The target is a flavodoxin from Bacillota: MKKTIIIYESVHHKNTEKVVNYISKQLPIEVCKLQDTSNLDLKEFDLIILASGIYYNKLHKRILEWLESADISNKEIGILYTCGFRYMDFSKKTSKYIVDKGGKYIGNCWCRGYDTYGLLAKIGGIAKGHPNNQDLNNIKTQIESWMV

The starting binder is an antibody Fv: VH: QVQLQESGPGLVKPSETLSLTCTVSGGSISSRFVAWGWIRQPPGKGLEWIGSISDDGITIYNPSLKSRVTISVDTSKNQFSLKMNSMTAADTAVYYCARAGKDDDDDDDDDSGNALFYWGQGTLVTVSS VL: QSALTQPPSVSGAPGQRVAISCTGSSAYLHDGIPVHWYQQLPRTAPKLLIYGNSKRPSGVPDRFSGSQSGTSASLVITGLQPEDEADYFCQSYVEDADLVVFGTGTKVTVL

Modelled complex:
């Protein structure tokens, strides 16, 4: 099993954090908020998973900012995101940047879940009530497959 | 080069169901990571979004219309469709189909994702007895 | 109240500058929501004019420009031409409710 860490950013609804916390209880994976990575030794990890909600058609900008300074050369990097309606490949910009920085992009997984500014909760959308248990189990299965 | 063309009846009687089809050419309805939409415009009025469907078949709808609208895809005909039940005179409008996002595969243009780059010509639907 | 509000009309002489505002509550428009603009010439379909606040699709002249700050966005036309007489609509997308929202529309008249 690859030694694995999830580095995440979760803001308004905390639904990305909910997914990450569930996974850390089910699999032998370490978890770190993006803001706490300054003391993190990446040499300990074979697999890094970058996680956030979708902001302006991509992962949170702080994920990209972290990638600028982090040494991810030859690290396997996966992407986890939560979103509502999916009208594009929201992981595309981050995956390109991972490769440009010398990382080994292994894929992405995602589920429904809002993590952005949420003043219109009364209207409801397709991600209201997500992530649910099925979403969480699907994500767990995907991440487990990356760890082998 | 994606092109969209609406087709369907120009006249609908009150209480009946409108059925419109948008034919896609120069591209595939099954293109991944795109969304297809319906927008309407009453004569002399503004644009009102009706709903959209993603390449994986998930729909989102304007909440004010959701109870009477269905959007679907027919991949064999490279088409997507709008059904709107219980038509009234207030539903008289030009109906447009559209696609979100650019046709090209530019990795650096993430701002384009929910902009409507491709529009049909529109079809006038009049609701009259 | 409409979610995105535009002035009903603006006018200018050829060669002049006109600006069209698009405003809404922070639920529909804020620094994190890209705004798109459409031009609709008389009896034609809308055409994408500006996307992502300020980007021009291929074929749109650089006399069209856009900006966004806070709960307001603006479309500016410099060097106004007779063919710019049209209706203009802003549009946003509300990510946490999956809503496409159009502005109320602005008629530009060239005097």
């Amino acid at each position: 099993m690859k030694k694995t860490i999830i580095i995440y950013e979760s803001v308004h609804h905390k639904n990305t954090e909910k997914v990450v916390n569930y996974i850390s209880k089910q699999l032998p994976i370490e978890v770190c908020k993006l803001q706490d990575t300054s003391n993190l030794d990446l040499k300990e990890f074979d697999l890094i998973i970058l996680a956030s909600g979708i902001y302006y058609n991509k992962l949170h900008k702080r994920i990209l900012e972290w990638l600028e300074s982090a040494d991810i050369s030859n690290k396997e990097i996966g992407i986890l995101y939560t979103c509502g309606f999916r009208y594009m490949d929201f992981s595309k910009k981050t995956s390109k940047y991972i490769v440009d920085k010398g990382g080994k992009y292994i894929g992405n997984c995602w589920c429904r879940g809002y993590d952005t500014y949420g003043l219109l909760a009364k209207i409801g959308g397709i991600a209201k009530g997500h992530p649910n248990n099925q979403d969480l189990n699907n994500i767990k299965t995907q991440i487990e497959s990356w760890m082998v | 080069q994606v092109q969209l063309q609406e087709s369907g009846p120009g006249l609908v009687k009150p209480s009946e169901t409108l059925s419109l089809t948008c034919t896609v050419s120069g591209g595939s309805i099954s293109s991944r990571f795109v969304a297809w939409g319906w927008i309407r415009q009453p004569p002399g009025k503004g644009l009102e979004w009706i709903g959209s469907i993603s390449d994986d078949g998930i729909t989102i709808y304007n909440p004010s219309l959701k109870s009477r609208v269905t959007i679907s895809v027919d991949t064999s005909k490279n088409q997507f469709s709008l059904k709107m039940n219980s038509m009234t005179a207030a539903d008289t409008a030009v109906y447009y189909c559209a696609r979100a996002g650019k046709d090209d595969d530019d990795d650096d243009d993430d701002d384009s994702g929910n902009a409507l780059f491709y529009w049909g010509q529109g079809t006038l639907v009049t609701v009259s007895s | 109240q409409s979610a995105l509000t535009q002035p009903p009309s603006v006018s200018g002489a050829p060669g002049q500058r006109v600006a069209i505002s698009c405003t809404g509550s922070s639920a529909y428009l804020h620094d994190g929501i890209p705004v798109h603009w459409y031009q609709q010439l008389p009896r034609t379909a809308p055409k994408l004019l500006i996307y992502g606040n300020s980007k021009r699709p291929s074929g749109v002249p650089d006399r069209f420009s856009g900006s966004q700050s806070g709960t307001s966005a603006s479309l500016v036309i410099t060097g106004l031409q007779p063919e710019d007489e049209a209706d203009y609509f802003c549009q946003s997308y509300v990510e946490d409710a999956d809503l496409v929202v159009f502005g109320t529309g602005t008629k530009v008249t060239v005097l």

Numbering is sequential along each chain. H: and L: mark the antibody's heavy and light chains, and unprefixed residues belong to the target. Every structure here is modelled, and each effect on binding comes from calculation rather than experiment.

The site centres on the target loop from Gly84 to Asp89, which CDR-H1, CDR-H2 and CDR-L3 all reach. The acidic CDR-H3 faces Lys58, Lys92, Lys93 and Lys96, while the light chain lies against Tyr56 and the stretch from Tyr114 to Leu120. Each mutant is built on the working design, the best so far, and compared with it.

The first mutant changes H:arginine 32 to lysine and L:tyrosine 93 to leucine. Computed binding goes down sharply. H:Arg32 sits near the like-charged Arg86, and L:Tyr93 packs against Tyr87. The mutant has no reliable binding pose, so neither substitution can be singled out.

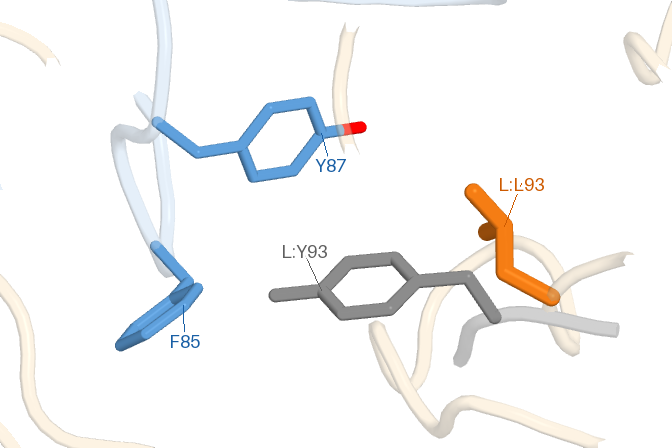
L:tyrosine 93 to leucine beside Phe85 and Tyr87, with the old side chain gray, the new one orange and target residues blue. Here and below, any dashes link polar atoms that lie close in one sampled model; a bond that most other predictions lack is treated as absent in the text.

Changing H:alanine 35 to isoleucine and L:tyrosine 93 to alanine is expected to reduce affinity greatly. Again the model cannot place the antibody with confidence. Isoleucine may crowd Phe85, which H:Ala35 touches, and alanine has no ring to offer Tyr87, but both explanations are inferences.

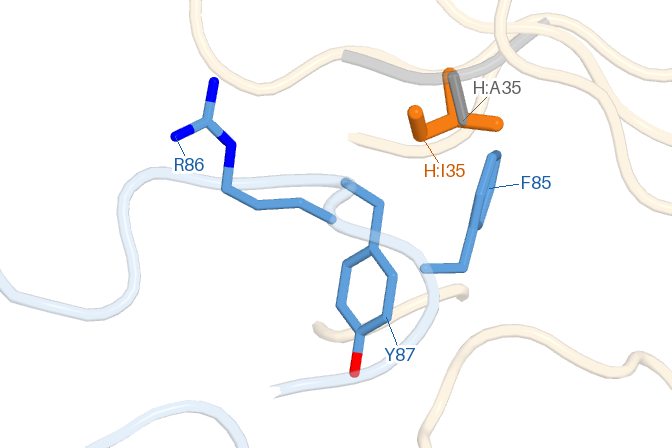
H:alanine 35 to isoleucine, laid onto the earlier design's pose, with Phe85, Arg86 and Tyr87.

With H:serine 54 to asparagine and L:glycine 32 to glutamate, computed binding goes up. In CDR-H2, asparagine keeps serine's contact with Phe85, and its amide adds a hydrogen bond to the Arg86 backbone. In CDR-L1, glutamate rests against Tyr56, which glycine only grazes. H:Asp56 also gains a salt bridge with Arg86, although H:Asn114 loses its hydrogen bond to Tyr87. Both substitutions enter the working design.

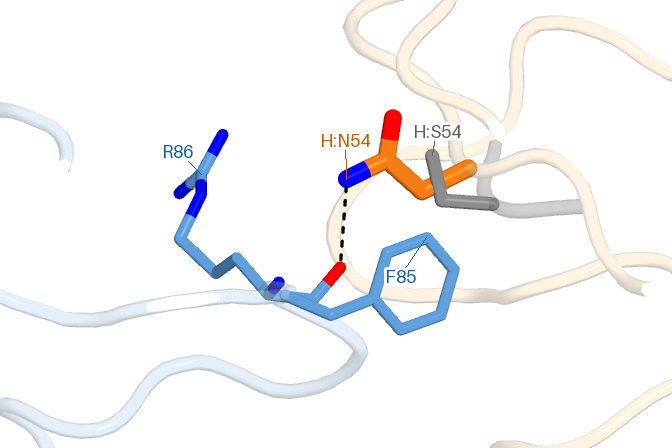
H:serine 54 to asparagine, with Phe85 and Arg86.

Next, H:isoleucine 53 to phenylalanine and L:serine 26 to tryptophan leave predicted affinity about level. The old residues skim Phe85 and Leu119, and the new rings merely skim Phe85 and Tyr56. Bulk at these edges seems to add little, and the pair is set aside.

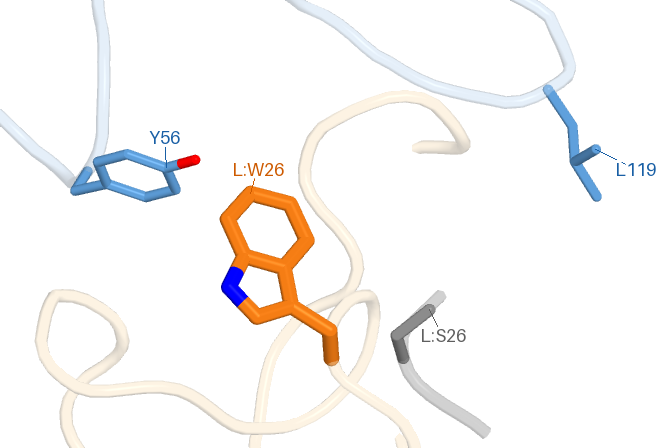
L:serine 26 to tryptophan, with Tyr56 and Leu119.

Combining H:glycine 113 to asparagine with L:alanine 27 to leucine sends computed binding far down. H:Gly113 lies close to Asn57, Tyr87 and Met88, and L:Ala27 contacts Leu119 and Leu120. Either spot may lack room for a larger residue, though no dependable pose is available to confirm this.

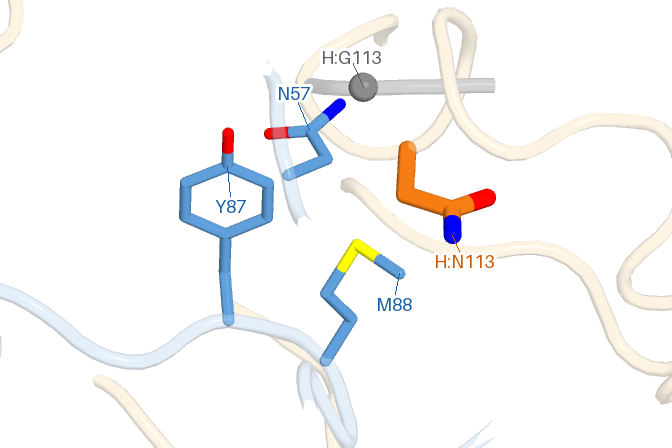
H:glycine 113 to asparagine, with Asn57, Tyr87 and Met88.

Two CDR-H2 substitutions, H:isoleucine 58 to leucine and H:isoleucine 60 to phenylalanine, are expected to reduce affinity severely. Both isoleucines touch Phe85 and Ile126, and H:Ile58 also meets Arg112. The replacements remain hydrophobic, so shape may be the problem, but the mutant's placement is too uncertain to tell.

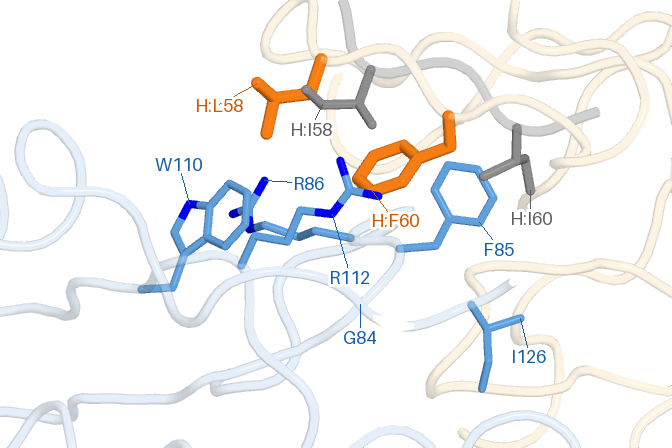
H:isoleucine 58 to leucine and H:isoleucine 60 to phenylalanine, with Phe85, Arg112, Ile126 and neighbours.

The pairing of H:isoleucine 58 to aspartate with L:aspartate 96 to glycine is expected to enhance affinity. H:Asp58 gives up Ile126 but stays against Phe85 and forms a salt bridge with Arg112, a charge pairing unavailable to isoleucine. L:Gly96 loses the packing and backbone hydrogen bond at Gly118, yet its flexibility may help CDR-L3 settle. Elsewhere, L:Glu32 now pairs with Lys58, and L:Tyr93 stops packing on Tyr87. This becomes the working design.

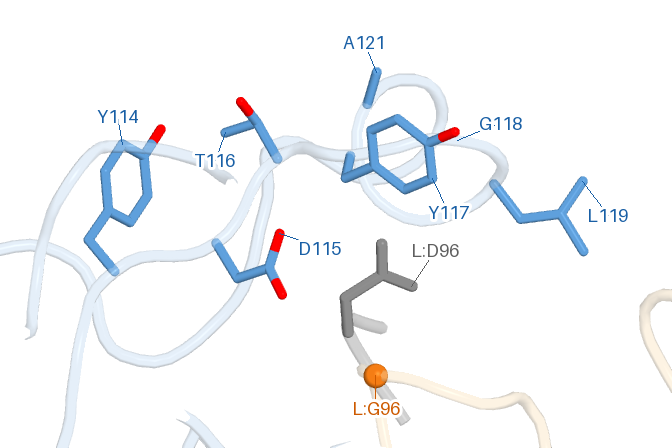
L:aspartate 96 to glycine, with Gly118 and the surrounding target loop.

Computed binding holds steady with L:tyrosine 93 to phenylalanine and L:valine 94 to isoleucine. Removing the hydroxyl costs the hydrogen bond that L:Tyr93 now makes to Asn57, while isoleucine meets Leu119 as valine does. That bond appears dispensable here, and the working design is unchanged.

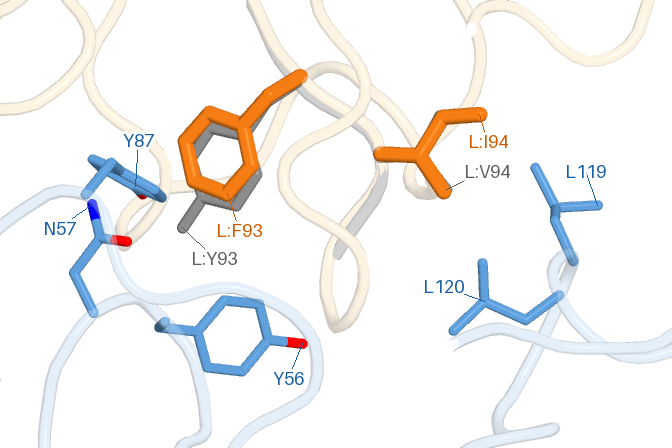
L:tyrosine 93 to phenylalanine and L:valine 94 to isoleucine, with Tyr56, Asn57, Tyr87, Leu119 and Leu120.

For H:asparagine 54 to methionine with H:threonine 59 to tryptophan, predicted affinity drops steeply. No convincing pose emerges. Methionine cannot reproduce the hydrogen bond to the Arg86 backbone, and tryptophan may be too large where threonine just brushes Phe85 and Arg112.

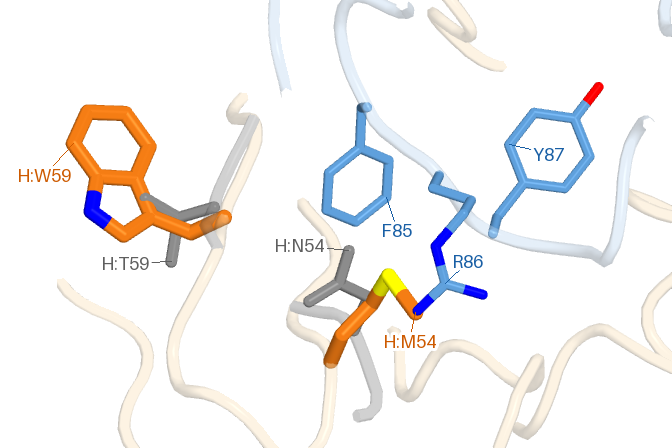
H:asparagine 54 to methionine and H:threonine 59 to tryptophan, with Phe85, Arg86 and Tyr87.

When H:aspartate 58 to methionine accompanies L:leucine 99 to proline, computed binding goes down. Methionine still lies against Phe85 and Arg112 but cannot form the salt bridge. Proline contacts Tyr87, whereas leucine only grazes Ile123, and H:Asp108 loses a salt bridge with Lys96. The lost charge pairs are a plausible cause, though proline may also distort CDR-L3.

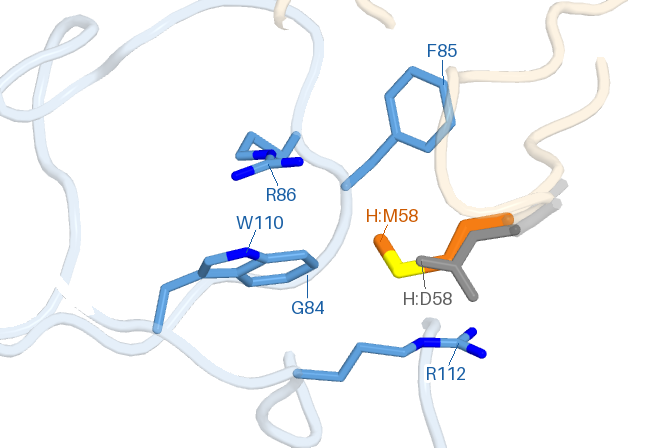
H:aspartate 58 to methionine, with Phe85, Arg112 and neighbours.

Changing L:tyrosine 28 to phenylalanine and L:tyrosine 93 to lysine has little effect on expected affinity. Phenylalanine preserves the contact with Leu119, and lysine hydrogen-bonds to Tyr87 as well as Asn57. Position 93 thus needs no ring in this setting, but neither substitution is kept.

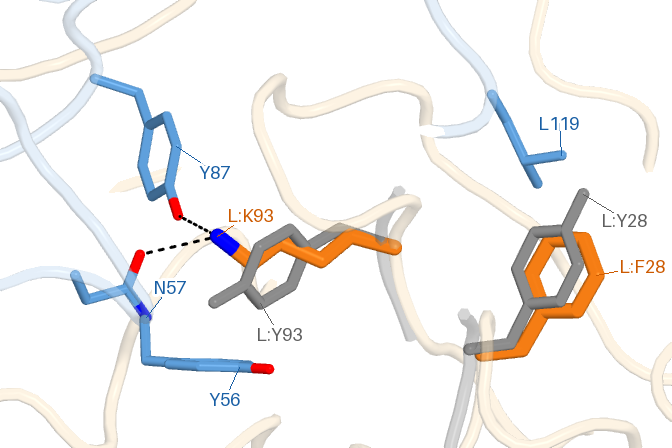
L:tyrosine 93 to lysine and L:tyrosine 28 to phenylalanine, with Tyr56, Asn57, Tyr87 and Leu119.

Together, H:aspartate 110 to glutamate and L:aspartate 98 to tyrosine raise computed binding. In the working design, H:Asp110 scarcely reaches Lys93. The longer glutamate forms a salt bridge with it and adds a backbone hydrogen bond with Asn57, while H:Asp107 and H:Asp109 pair with Lys96 and Lys92. L:Tyr98 loses aspartate's hydrogen bond to Tyr87 but still contacts Phe85 and Tyr87, whose rings probably suit an aromatic partner. Both substitutions are carried forward, and their separate shares are unknown.

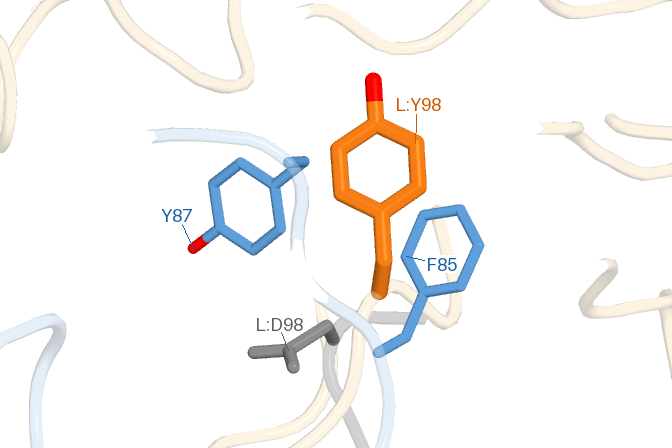
L:aspartate 98 to tyrosine, with Phe85 and Tyr87.

With H:arginine 32 to lysine and H:phenylalanine 33 to glycine, predicted affinity barely moves. Lysine stays clear of Arg86, and glycine gives up the ring's packing on Arg86, Met88 and Asp89. CDR-H2 also loses salt bridges with Arg86 and Arg112. Reduced repulsion and regained contacts at Phe85 and Tyr87 may compensate, but the contacts do not fully explain the tie. The working design stays.

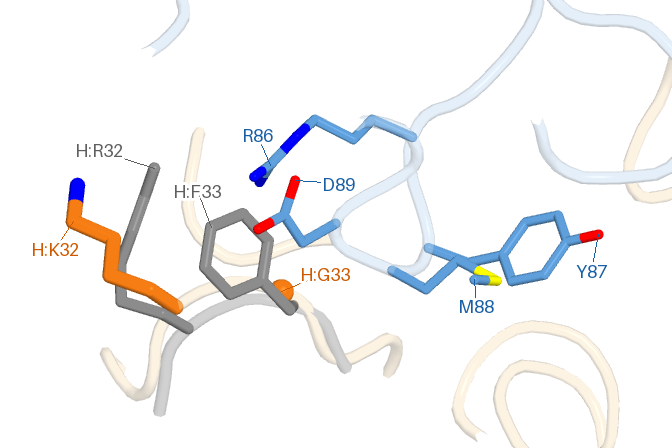
H:phenylalanine 33 to glycine and H:arginine 32 to lysine, with Arg86, Tyr87, Met88 and Asp89.

The mutant carrying H:isoleucine 29 to valine and H:aspartate 56 to glutamate shows essentially unchanged computed binding. Position 29 has no stable target contact in either form. Glutamate keeps the Arg86 salt bridge and also touches Trp110, so either acid seems to serve. Neither substitution is adopted.

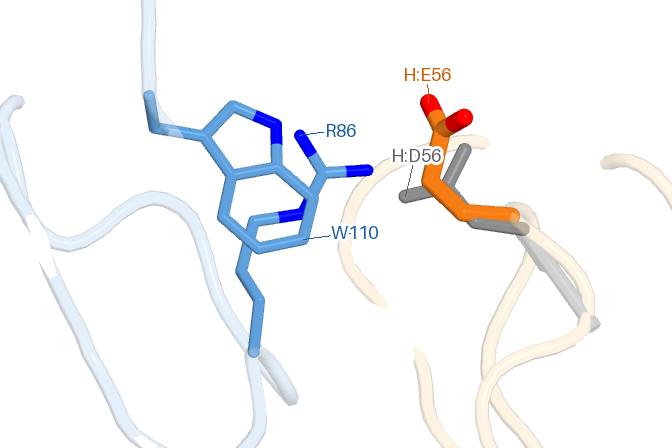
H:aspartate 56 to glutamate, with Arg86 and Trp110.

The best design overall is this Fv: VH: QVQLQESGPGLVKPSETLSLTCTVSGGSISSRFVAWGWIRQPPGKGLEWIGSINDDGDTIYNPSLKSRVTISVDTSKNQFSLKMNSMTAADTAVYYCARAGKDDDDDDDEDSGNALFYWGQGTLVTVSS VL: QSALTQPPSVSGAPGQRVAISCTGSSAYLHDEIPVHWYQQLPRTAPKLLIYGNSKRPSGVPDRFSGSQSGTSASLVITGLQPEDEADYFCQSYVEGAYLVVFGTGTKVTVL

It carries H:Asn54, H:Asp58, H:Glu110, L:Glu32, L:Gly96 and L:Tyr98. Its predicted binding is far stronger than the starting antibody's, although the modelled interface is only moderately confident.

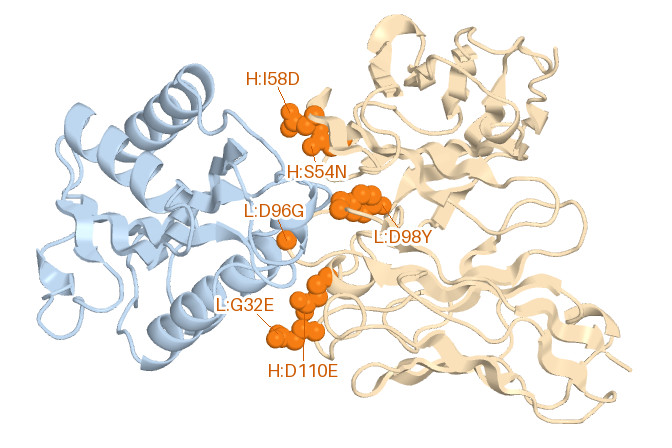
The final complex, with the target pale blue, the antibody pale orange and side chains that differ from the start as orange spheres.

For this target, the predictions favor close packing around Phe85 and Tyr87, surrounded by acidic side chains. The packing comes from a small residue at H:35, isoleucine at H:60 and an aromatic at L:98, with asparagine at H:54 bonding to the Arg86 backbone. Acids belong at H:55 and H:56 for Arg86, H:58 for Arg112, L:32 for Lys58, and along CDR-H3, including glutamate at H:110, for Lys92, Lys93 and Lys96. The light chain supplies hydrophobic contacts to Leu119 and Leu120 and accommodates glycine at L:96.

The predictions argue against methionine at H:54 or H:58, leucine at H:58, leucine or alanine at L:93, and added bulk at H:35, H:59, H:60, H:113 or L:27. Each of these comes from a paired substitution, so some may be harmless alone.